# Side-chain choices in a minibinder for a phage connector protein

The target was a phage gp6-like head-tail connector protein from Bacillaceae, with this sequence: MGEEQLEGLRDQLKSYLHITWNEEDATLLDKVKEGIAYLDDIAGTKIDYTTDLKAKPLLMDYGRYAYNHSLELFEINFERELFKLSLREGINAYEATNTEAGS

The starting design was a 90-residue minibinder: SDEEREIRRLRRRIIEDARNLYEVVEVIVEERGITNPRVLEILLRRLIIIFKKLNRKIVEKDEELKRAAEKQIPVLRRALKKLFERARRQ

In silico complex, binder last:
């Protein structure tokens, strides 16, 4: 994802958190980048968080938990949704290779 | 002690994680009518991978927790094998 897209996601996180000040912009951007790396690892692929209606809310909640120093609770509270994301991407990857294999 | 209580809590969490992940697979298999054994194996592999990832920090705290998580792997494989056999018959 490009820097402009990352800054857009940071701004969405600010809106979600009701943050109107700019002094934390760099920290919030870092948390967005960390969240993307974390969720991409769970999914086993890179996701476009600007278009993905299931992954974006997870990224915003990751950012919220990171901002509130509560990341250890994120995995607990979103275990089911994180797993669904992983399964979705596993099925999608299989279907892509089977389309090529002449199914 | 506080440490012993925390270890017991984390052991229960590991077991609950395995059960919760199994239930997600069960729902998806039933809702999508998945019967292809290759897709079912992908679901099994993804479940094991995510189970290990979500419990990684927990199992590093104590050898008993590591063993508890390791014991869940064959339980999950057996439960999923039964689920997959049921799904293929339907």
């Amino acid at each position: 994802m490009g820097e402009e897209q990352l800054e857009g996601l940071r701004d969405q996180l600010k809106s979600y958190l009701h943050i109107t000040w700019n002094e934390e912009d760099a920290t919030l951007l870092d948390k967005v980048k960390e969240g993307i790396a974390y969720l991409d690892d769970i999914a086993g692929t890179k996701i476009d968080y600007t278009t993905d209606l299931k992954a974006k809310p997870l990224l915003m909640d990751y950012g919220r938990y990171a901002y509130n120093h509560s990341l250890e609770l994120f995995e607990i509270n979103f275990e089911r949704e994180l797993f669904k994301l992983s399964l979705r991407e596993g099925i999608n990857a299989y279907e892509a290779t089977n389309t090529e294999a002449g199914s | 002690s506080d440490e012993e209580r925390e270890i017991r809590r984390l052991r229960r969490r590991i077991i609950e994680d395995a059960r919760n992940l199994y239930e997600v697979v069960e729902v998806i298999v039933e809702e999508r009518g998945i019967t292809n054994p290759r897709v079912l194996e992908i679901l099994l592999r993804r479940l094991i991978i995510i189970f290990k990832k979500l419990n990684r920090k927990i199992v590093e705290k104590d050898e008993e927790l590591k063993r508890a998580a390791e014991k869940q792997i064959p339980v999950l494989r057996r439960a999923l094998k039964k689920l997959f056999e049921r799904a293929r018959r339907q």

The site was largely helical. Along the target stretch from Glu75 to Glu95, the charged Glu79 and Arg80 led into a hydrophobic strip of Phe83, Leu87, Ile91 and Tyr94. Beside it lay a second target segment, from Tyr38 to Gly44. The binder faced this surface with its first two helices.

All structures and binding outcomes here were computed predictions, and none was measured in an assay. Each trial made one or two replacements in the binder that was the running best at the time, and was compared with it.

## Around target Phe83 and Glu79

Trial 1 combined p.Arg38Lys and p.Leu47Ala in the binder's second helix, where Arg38 had rested against target Tyr94 and Leu47 against target Phe83. When binding was evaluated, the pair was predicted to help greatly, and it became part of the running best. Lys38 kept the tyrosine contact, while Ala47 only grazed target Leu87. The first helix traded contacts too: binder Asn20 gained hydrogen bonds to target Glu79 and Arg80, and some earlier packing was lost. The smaller alanine may have let the helices settle differently, though neither replacement was tried alone.

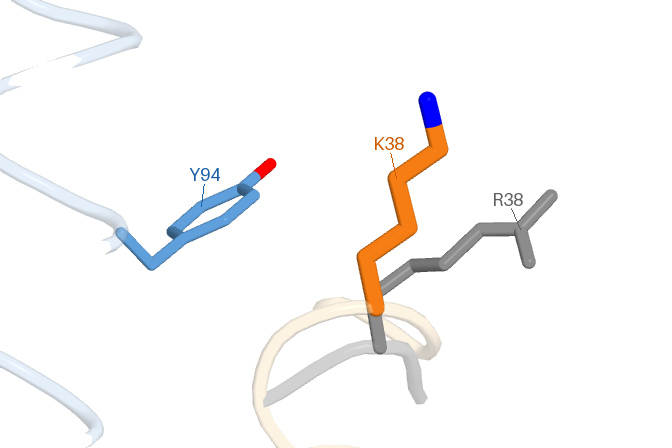
The p.Arg38Lys replacement beside target Tyr94, with the old side chain in gray, the new one in orange and the target in blue. Each close-up shows one of several predicted models, with close polar atoms joined by dashes; some don't hold up in repeat predictions, and the text doesn't count them.

Trial 2 made p.Leu21Trp and p.Glu23Asp in the first helix. Leu21 had touched target Phe83, and Glu23 had formed a salt bridge with target Arg80. With these replacements, the binder's predicted hold loosened sharply. The complex could not be modelled with confidence, so the new contacts were unknown. Tryptophan may have crowded the interface, or the shorter aspartate may have fallen short of its partner.

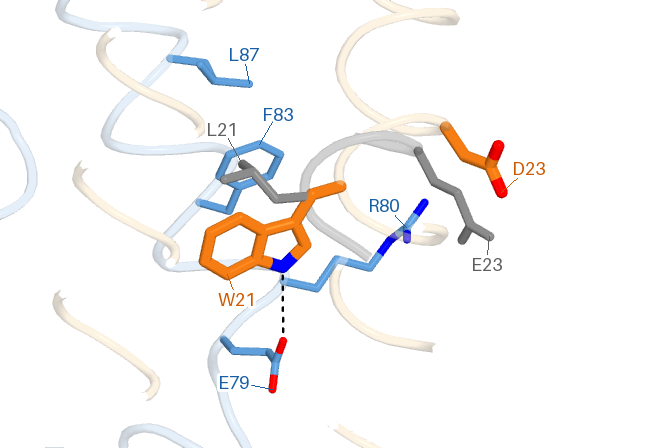
The p.Leu21Trp and p.Glu23Asp replacements with target Glu79, Arg80, Phe83 and Leu87.

Trial 3 modified the same neighbor of target Phe83 through p.Leu21Ile alone, and predicted affinity fell steeply. Isoleucine still touched the ring, so the contacts did not explain the loss. It branches closer to the backbone than leucine and favors helices less, either of which might have mattered.

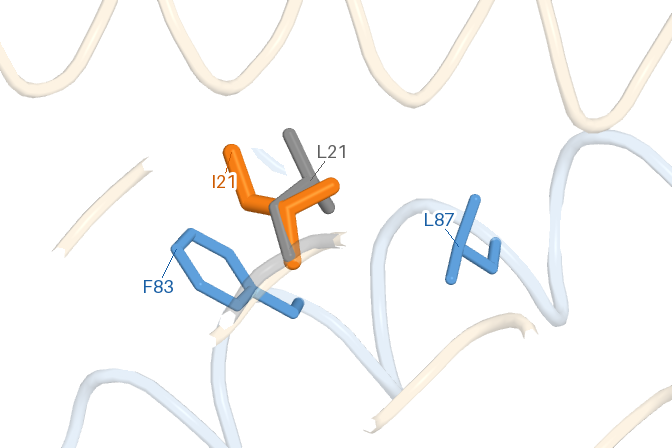
The p.Leu21Ile replacement with target Phe83 and Leu87.

Trial 4 introduced p.Asp17Arg in the first helix, where the aspartate had sat close to target Glu79. The replacement enhanced predicted affinity and was carried forward. Arg17 formed a salt bridge with that glutamate and lay against both it and target Phe83, although binder Arg32 lost touch with target Ile91. The likely reason for the gain was that repulsion between two acids had become attraction, with the long arginine side chain adding some packing.

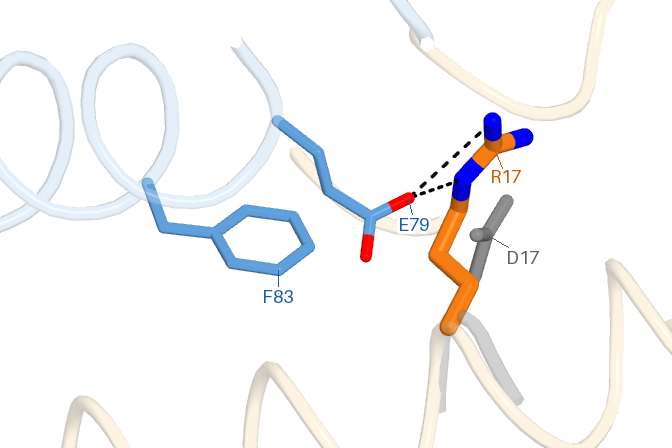
The p.Asp17Arg replacement with target Glu79 and Phe83.

## The hydrophobic strip and its borders

Trial 5 paired p.Leu43Val with p.Lys53His in the second helix. Leu43 had contacted target Leu87 and Ile91, while Lys53 had made a salt bridge to target Asp41 and a hydrogen bond to its backbone. The pair neither helped nor hurt predicted binding appreciably, and was not kept. Val43 reached only Ile91, and His53 left the aspartate for target Ile42. A new salt bridge from binder Arg56 to target Glu75 may have helped offset the losses.

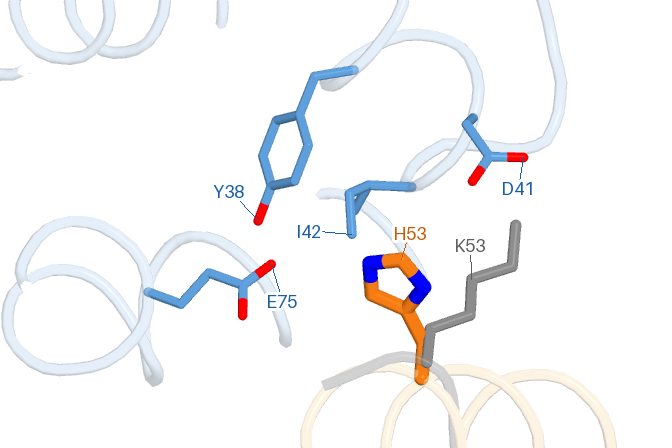
The p.Lys53His replacement with target Tyr38, Asp41, Ile42 and Glu75.

Trial 6 made p.Leu21Gln and p.Leu43Met, changing one leucine that met target Phe83 and another that met target Leu87 and Ile91. The modelled hold on the target became much looser. Both new residues kept those partners, and Gln21 added a hydrogen bond to target Glu79. Among other shifts, binder Asn20 lost its own bond to that glutamate and binder Arg17 came off Phe83. A polar amide may have been costly beside the aromatic ring, but the methionine's share could not be separated.

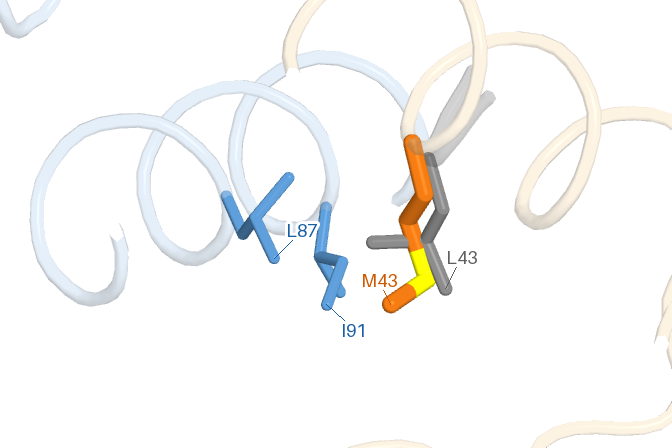
The p.Leu43Met replacement with target Leu87 and Ile91.

Trial 7 altered the second helix through p.Ile42Thr, where the binder's isoleucine had covered target Gly90 and Tyr94. Predicted affinity held about steady, and the running best stayed as it was. Threonine retained only the glycine contact, suggesting that this position's packing against the tyrosine contributed little.

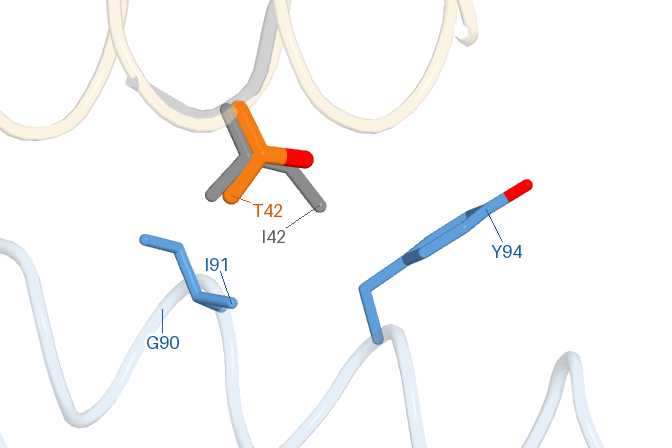
The p.Ile42Thr replacement with target Gly90, Ile91 and Tyr94.

Trial 8 shortened the leucine facing target Phe83 with p.Leu21Ala. The replacement reduced predicted affinity. Alanine still touched the ring, but binder Arg17 no longer did, and binder Arg46 lost a hydrogen bond to the backbone of target Ile42. Since alanine cost less than isoleucine had, shape probably mattered here as well as hydrophobic bulk: a small side chain may have been easier to accommodate than a differently branched one.

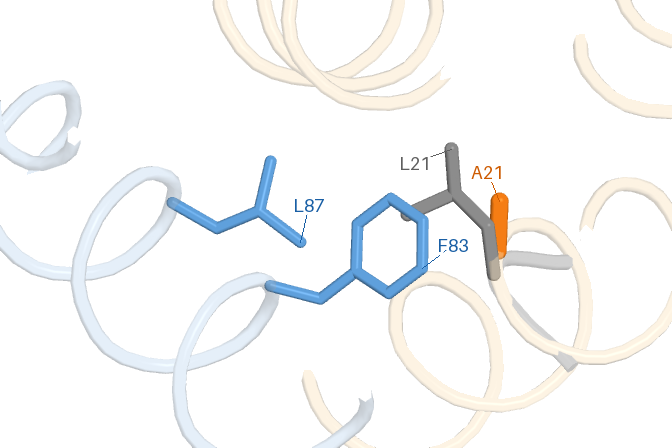
The p.Leu21Ala replacement with target Phe83 and Leu87.

Trial 9 tested p.Leu54Lys in the second helix, where leucine had lain against target Glu75 and Phe83. This hurt predicted binding badly. Lysine kept only the Phe83 contact and formed no salt bridge with Glu75. Binder Arg17 also lost its packing against target Glu79 and Phe83, although binder Arg13 gained a salt bridge to that glutamate. Despite the acids nearby, position 54 seemed to need a nonpolar side chain.

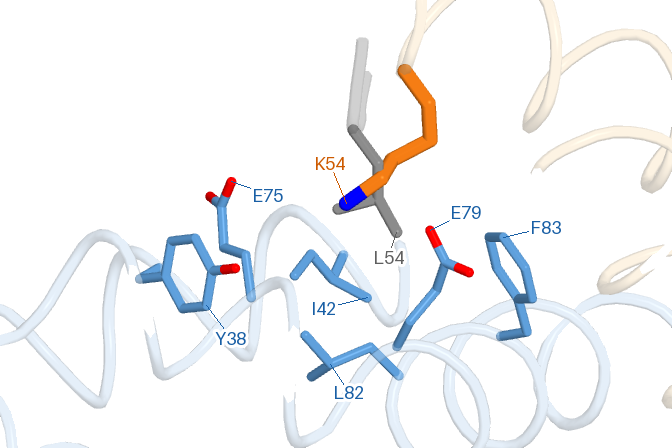
The p.Leu54Lys replacement with target Tyr38, Ile42, Glu75, Glu79, Leu82 and Phe83.

Trial 10 combined p.Ile50Val and p.Lys53Phe on the same helix. Ile50 had nestled among target Ile42, Phe83 and Ser86, and Lys53 had paired with target Asp41. The computed hold was essentially unchanged, and neither replacement was retained. Val50 lost touch with target Ile42, while Phe53 gave up the salt bridge and settled against target Tyr38 and Ile42. Aromatic packing, along with a new bridge from binder Arg56 to target Glu75, plausibly made up the difference.

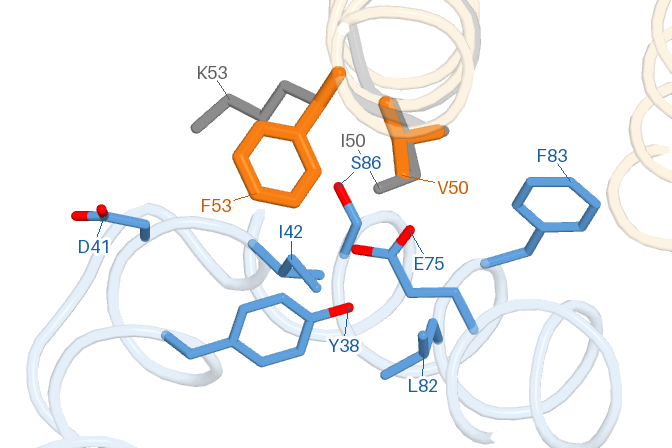
The p.Ile50Val and p.Lys53Phe replacements with target Tyr38, Asp41, Ile42, Glu75, Leu82, Phe83 and Ser86.

Trial 11 modified the leucine beside target Glu75 and Phe83 through p.Leu54Tyr. Expected affinity fell a long way. Tyrosine reached target Ile42, Leu82 and Phe83, but binder Arg13, Arg17 and Asn20 each lost a packing contact. The larger ring may have disturbed the seating of the first helix. Together with the lysine result, this suggested that leucine suited the spot in both size and chemistry.

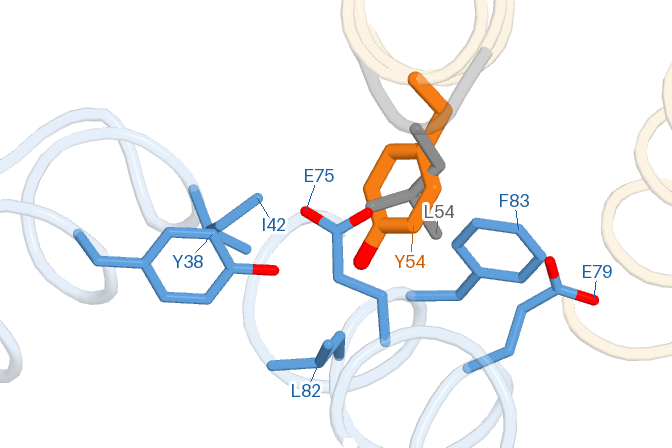
The p.Leu54Tyr replacement with target Tyr38, Ile42, Glu75, Glu79, Leu82 and Phe83.

## Across both binder helices

Trial 12 made p.Arg17Tyr and p.Ile42Glu. Arg17 had bridged to target Glu79 and touched target Phe83, while binder Ile42 had met target Gly90 and Tyr94. The replacements reduced modelled affinity. Tyr17 leaned on Glu79 without a charge to pair with it, and Glu42 touched only Gly90. Because threonine had been tolerated at binder position 42, the lost salt bridge was a likely cause, though glutamate could have carried its own cost.

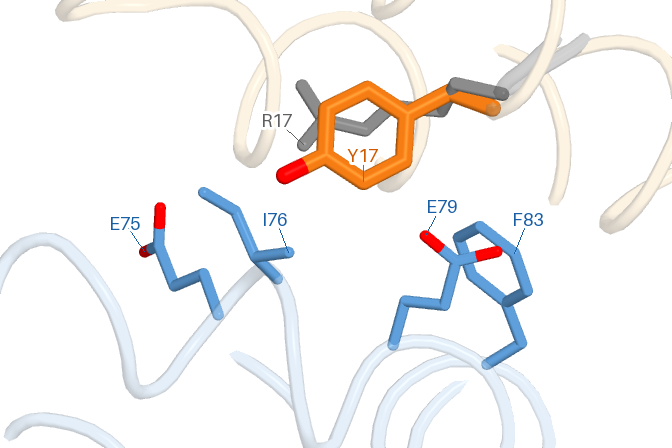
The p.Arg17Tyr replacement with target Glu75, Ile76, Glu79 and Phe83.

Trial 13 introduced p.Val25Trp and p.Ile28Trp at two first-helix positions that had both contacted target Leu87. On evaluation, the pair hurt predicted binding. Both tryptophans kept that contact, and Trp28 extended to target Arg88 and Ile91. However, binder Arg46 lost its hydrogen bonds to target Ser86 and the backbone of target Ile42. The added bulk may have shifted the neighboring helix.

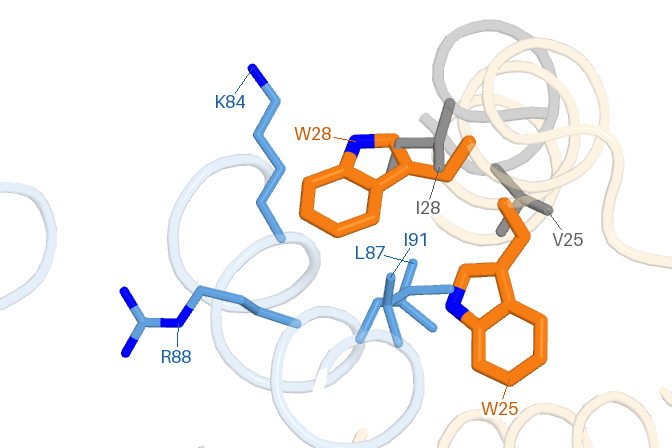
The p.Ile28Trp and p.Val25Trp replacements with target Lys84, Leu87, Arg88 and Ile91.

Trial 14 exchanged two arginines, with p.Arg17Asp and p.Arg46Val. The first had engaged target Glu79 and Phe83. The second had touched target Gly90 and hydrogen-bonded to target Ser86 and the backbone of target Ile42. The predicted hold loosened drastically, and no reliable arrangement of the complex emerged. Aspartate presumably restored the repulsion with Glu79, while valine's side chain could offer no hydrogen bonds.

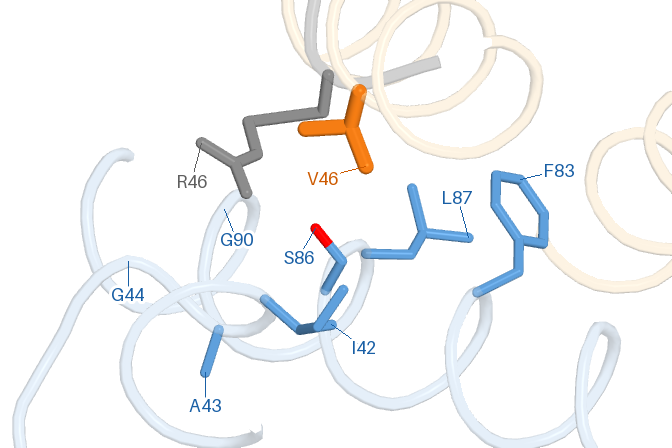
The p.Arg46Val replacement with target Ile42, Ala43, Gly44, Phe83, Ser86, Leu87 and Gly90.

Trial 15 changed the binder through p.Leu21Gln and p.Leu43Trp. Leu21 had sat on target Phe83, and Leu43 on target Leu87 and Ile91. Computed affinity dropped sharply, and the binder's placement was too uncertain to assign contacts. Both glutamine variants had now fared poorly, which cast suspicion on that shared replacement, although tryptophan might also have overfilled the space at position 43.

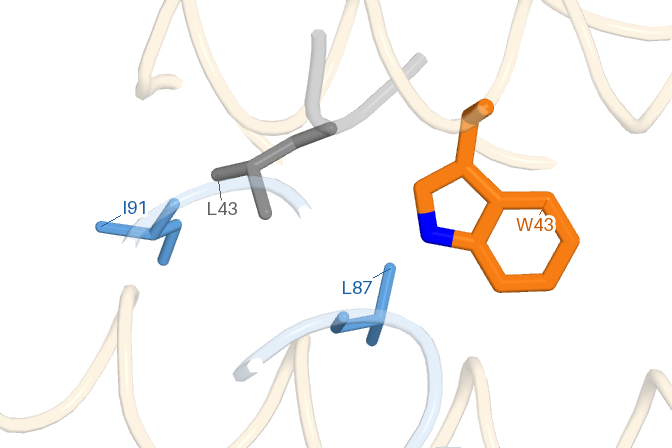
The p.Leu43Trp replacement, laid onto the earlier design's pose, with target Leu87 and Ile91.

Trial 16 brought in p.Leu21Arg and p.Ile42Lys, where the leucine had touched target Phe83 and the isoleucine target Gly90 and Tyr94. The replacements greatly reduced predicted affinity, leaving no trustworthy picture of the interface. A long, charged side chain at position 21 was the likelier problem, since every other variant lacking that leucine had also lost ground, but its effect was not isolated.

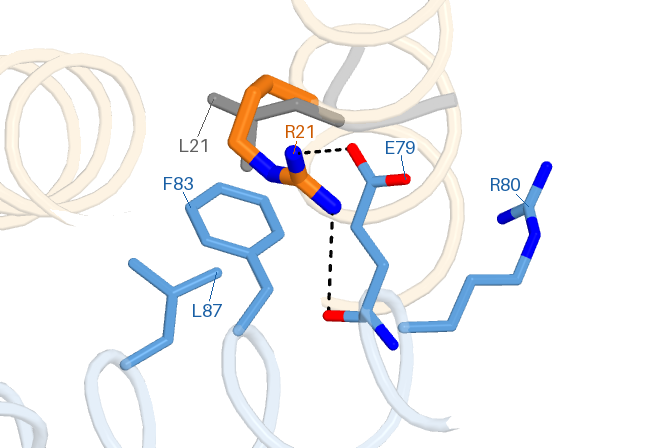
The p.Leu21Arg replacement with target Glu79, Arg80, Phe83 and Leu87.

## Around target Arg80, Ser86 and Asp41

Trial 17 paired p.Val27Glu with p.Arg46Asn. Val27, in the first helix, had made no consistent contact with the target, whereas Arg46 had engaged target Ile42, Ser86 and Gly90. Predicted binding was neither much helped nor much hurt, and the pair was set aside. Glu27 formed a salt bridge with target Arg80, which parted from binder Asn20. Asn46 hydrogen-bonded to the backbone of target Ser86 and touched target Leu87. The gains and losses may have roughly cancelled.

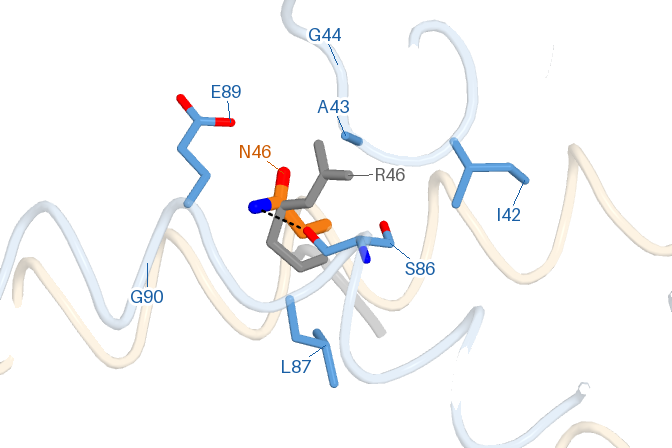
The p.Arg46Asn replacement with target Ile42, Ala43, Gly44, Ser86, Leu87, Glu89 and Gly90.

Trial 18 made p.Arg17His and p.Ile50Ser. Arg17 had spanned target Glu79 and Phe83, and Ile50 had contacted target Ile42, Phe83 and Ser86. With this pair, the modelled hold weakened greatly. His17 touched only Glu79, without a salt bridge. Ser50 stayed against Phe83 and hydrogen-bonded to Ser86, but lost target Ile42. Histidine is mostly uncharged at neutral pH and serine is small and polar, so charge pairing and hydrophobic burial probably both suffered.

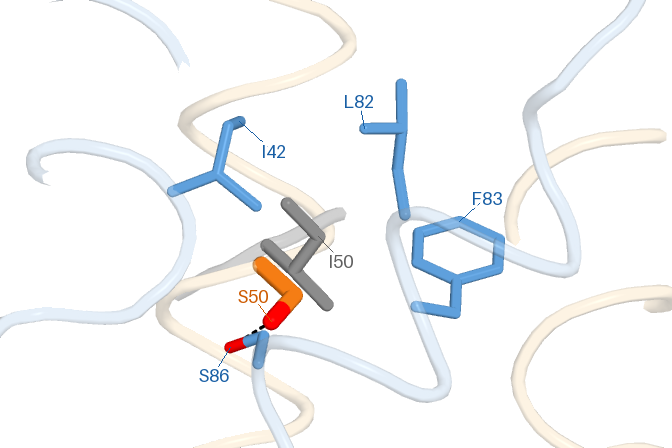
The p.Ile50Ser replacement with target Ile42, Leu82, Phe83 and Ser86.

Trial 19 modified the binder through p.Val27Glu in the first helix and p.Ile49Arg in the second. Neither original residue had kept a lasting contact with the target. Predicted affinity rose, and both replacements entered the running best. Glu27 again bridged to target Arg80, while Arg49 hydrogen-bonded to the backbone of target Asp41 and Ile42. Binder Asn20 let go of Arg80, and binder Arg46 lost its bond to target Ile42. The new polar contacts apparently outweighed those losses, but neither replacement could be credited alone.

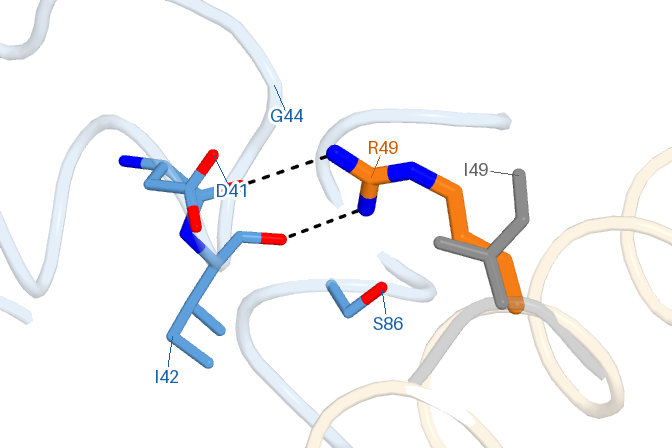
The p.Ile49Arg replacement with target Asp41, Ile42, Gly44 and Ser86.

## The whole interface

The design from trial 19 was the best overall and was predicted to bind far better than the start, with a confidently modelled interface. It carried p.Asp17Arg, p.Val27Glu, p.Arg38Lys, p.Leu47Ala and p.Ile49Arg.

Its sequence was: SDEEREIRRLRRRIIERARNLYEVVEEIVEERGITNPKVLEILLRRAIRIFKKLNRKIVEKDEELKRAAEKQIPVLRRALKKLFERARRQ

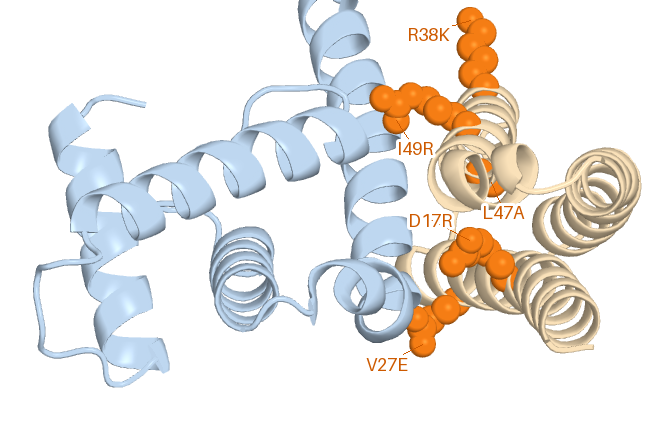
The whole final complex, with the target in pale blue, the binder in pale orange and the side chains that differ from the start as orange spheres.

The predictions favored a closely fitted aliphatic core around target Phe83, built from binder Leu21, Val24, Ile50 and Leu54. The two leucines were especially sensitive, as every variant that replaced either did worse. Binder Val25, Ile28 and Leu43 continued the hydrophobic surface over target Leu87. A small alanine at binder position 47 was favored in combination with Lys38.

Around that core, the predictions favored complementary polar groups. The clearest case was binder Arg17 opposite target Glu79. Binder Glu27 facing target Arg80 and binder Arg49 reaching the target backbone were favored as a pair. There was more latitude at binder position 42, which accepted threonine, and at 43, 46, 50 and 53, which tolerated certain paired replacements.

What the predictions disfavored was an acid facing target Glu79, polar, charged or differently shaped side chains in place of the core leucines, and paired tryptophans over target Leu87. Larger side chains that reached more of the target did not improve predicted binding when they came with lost contacts on the neighboring helix.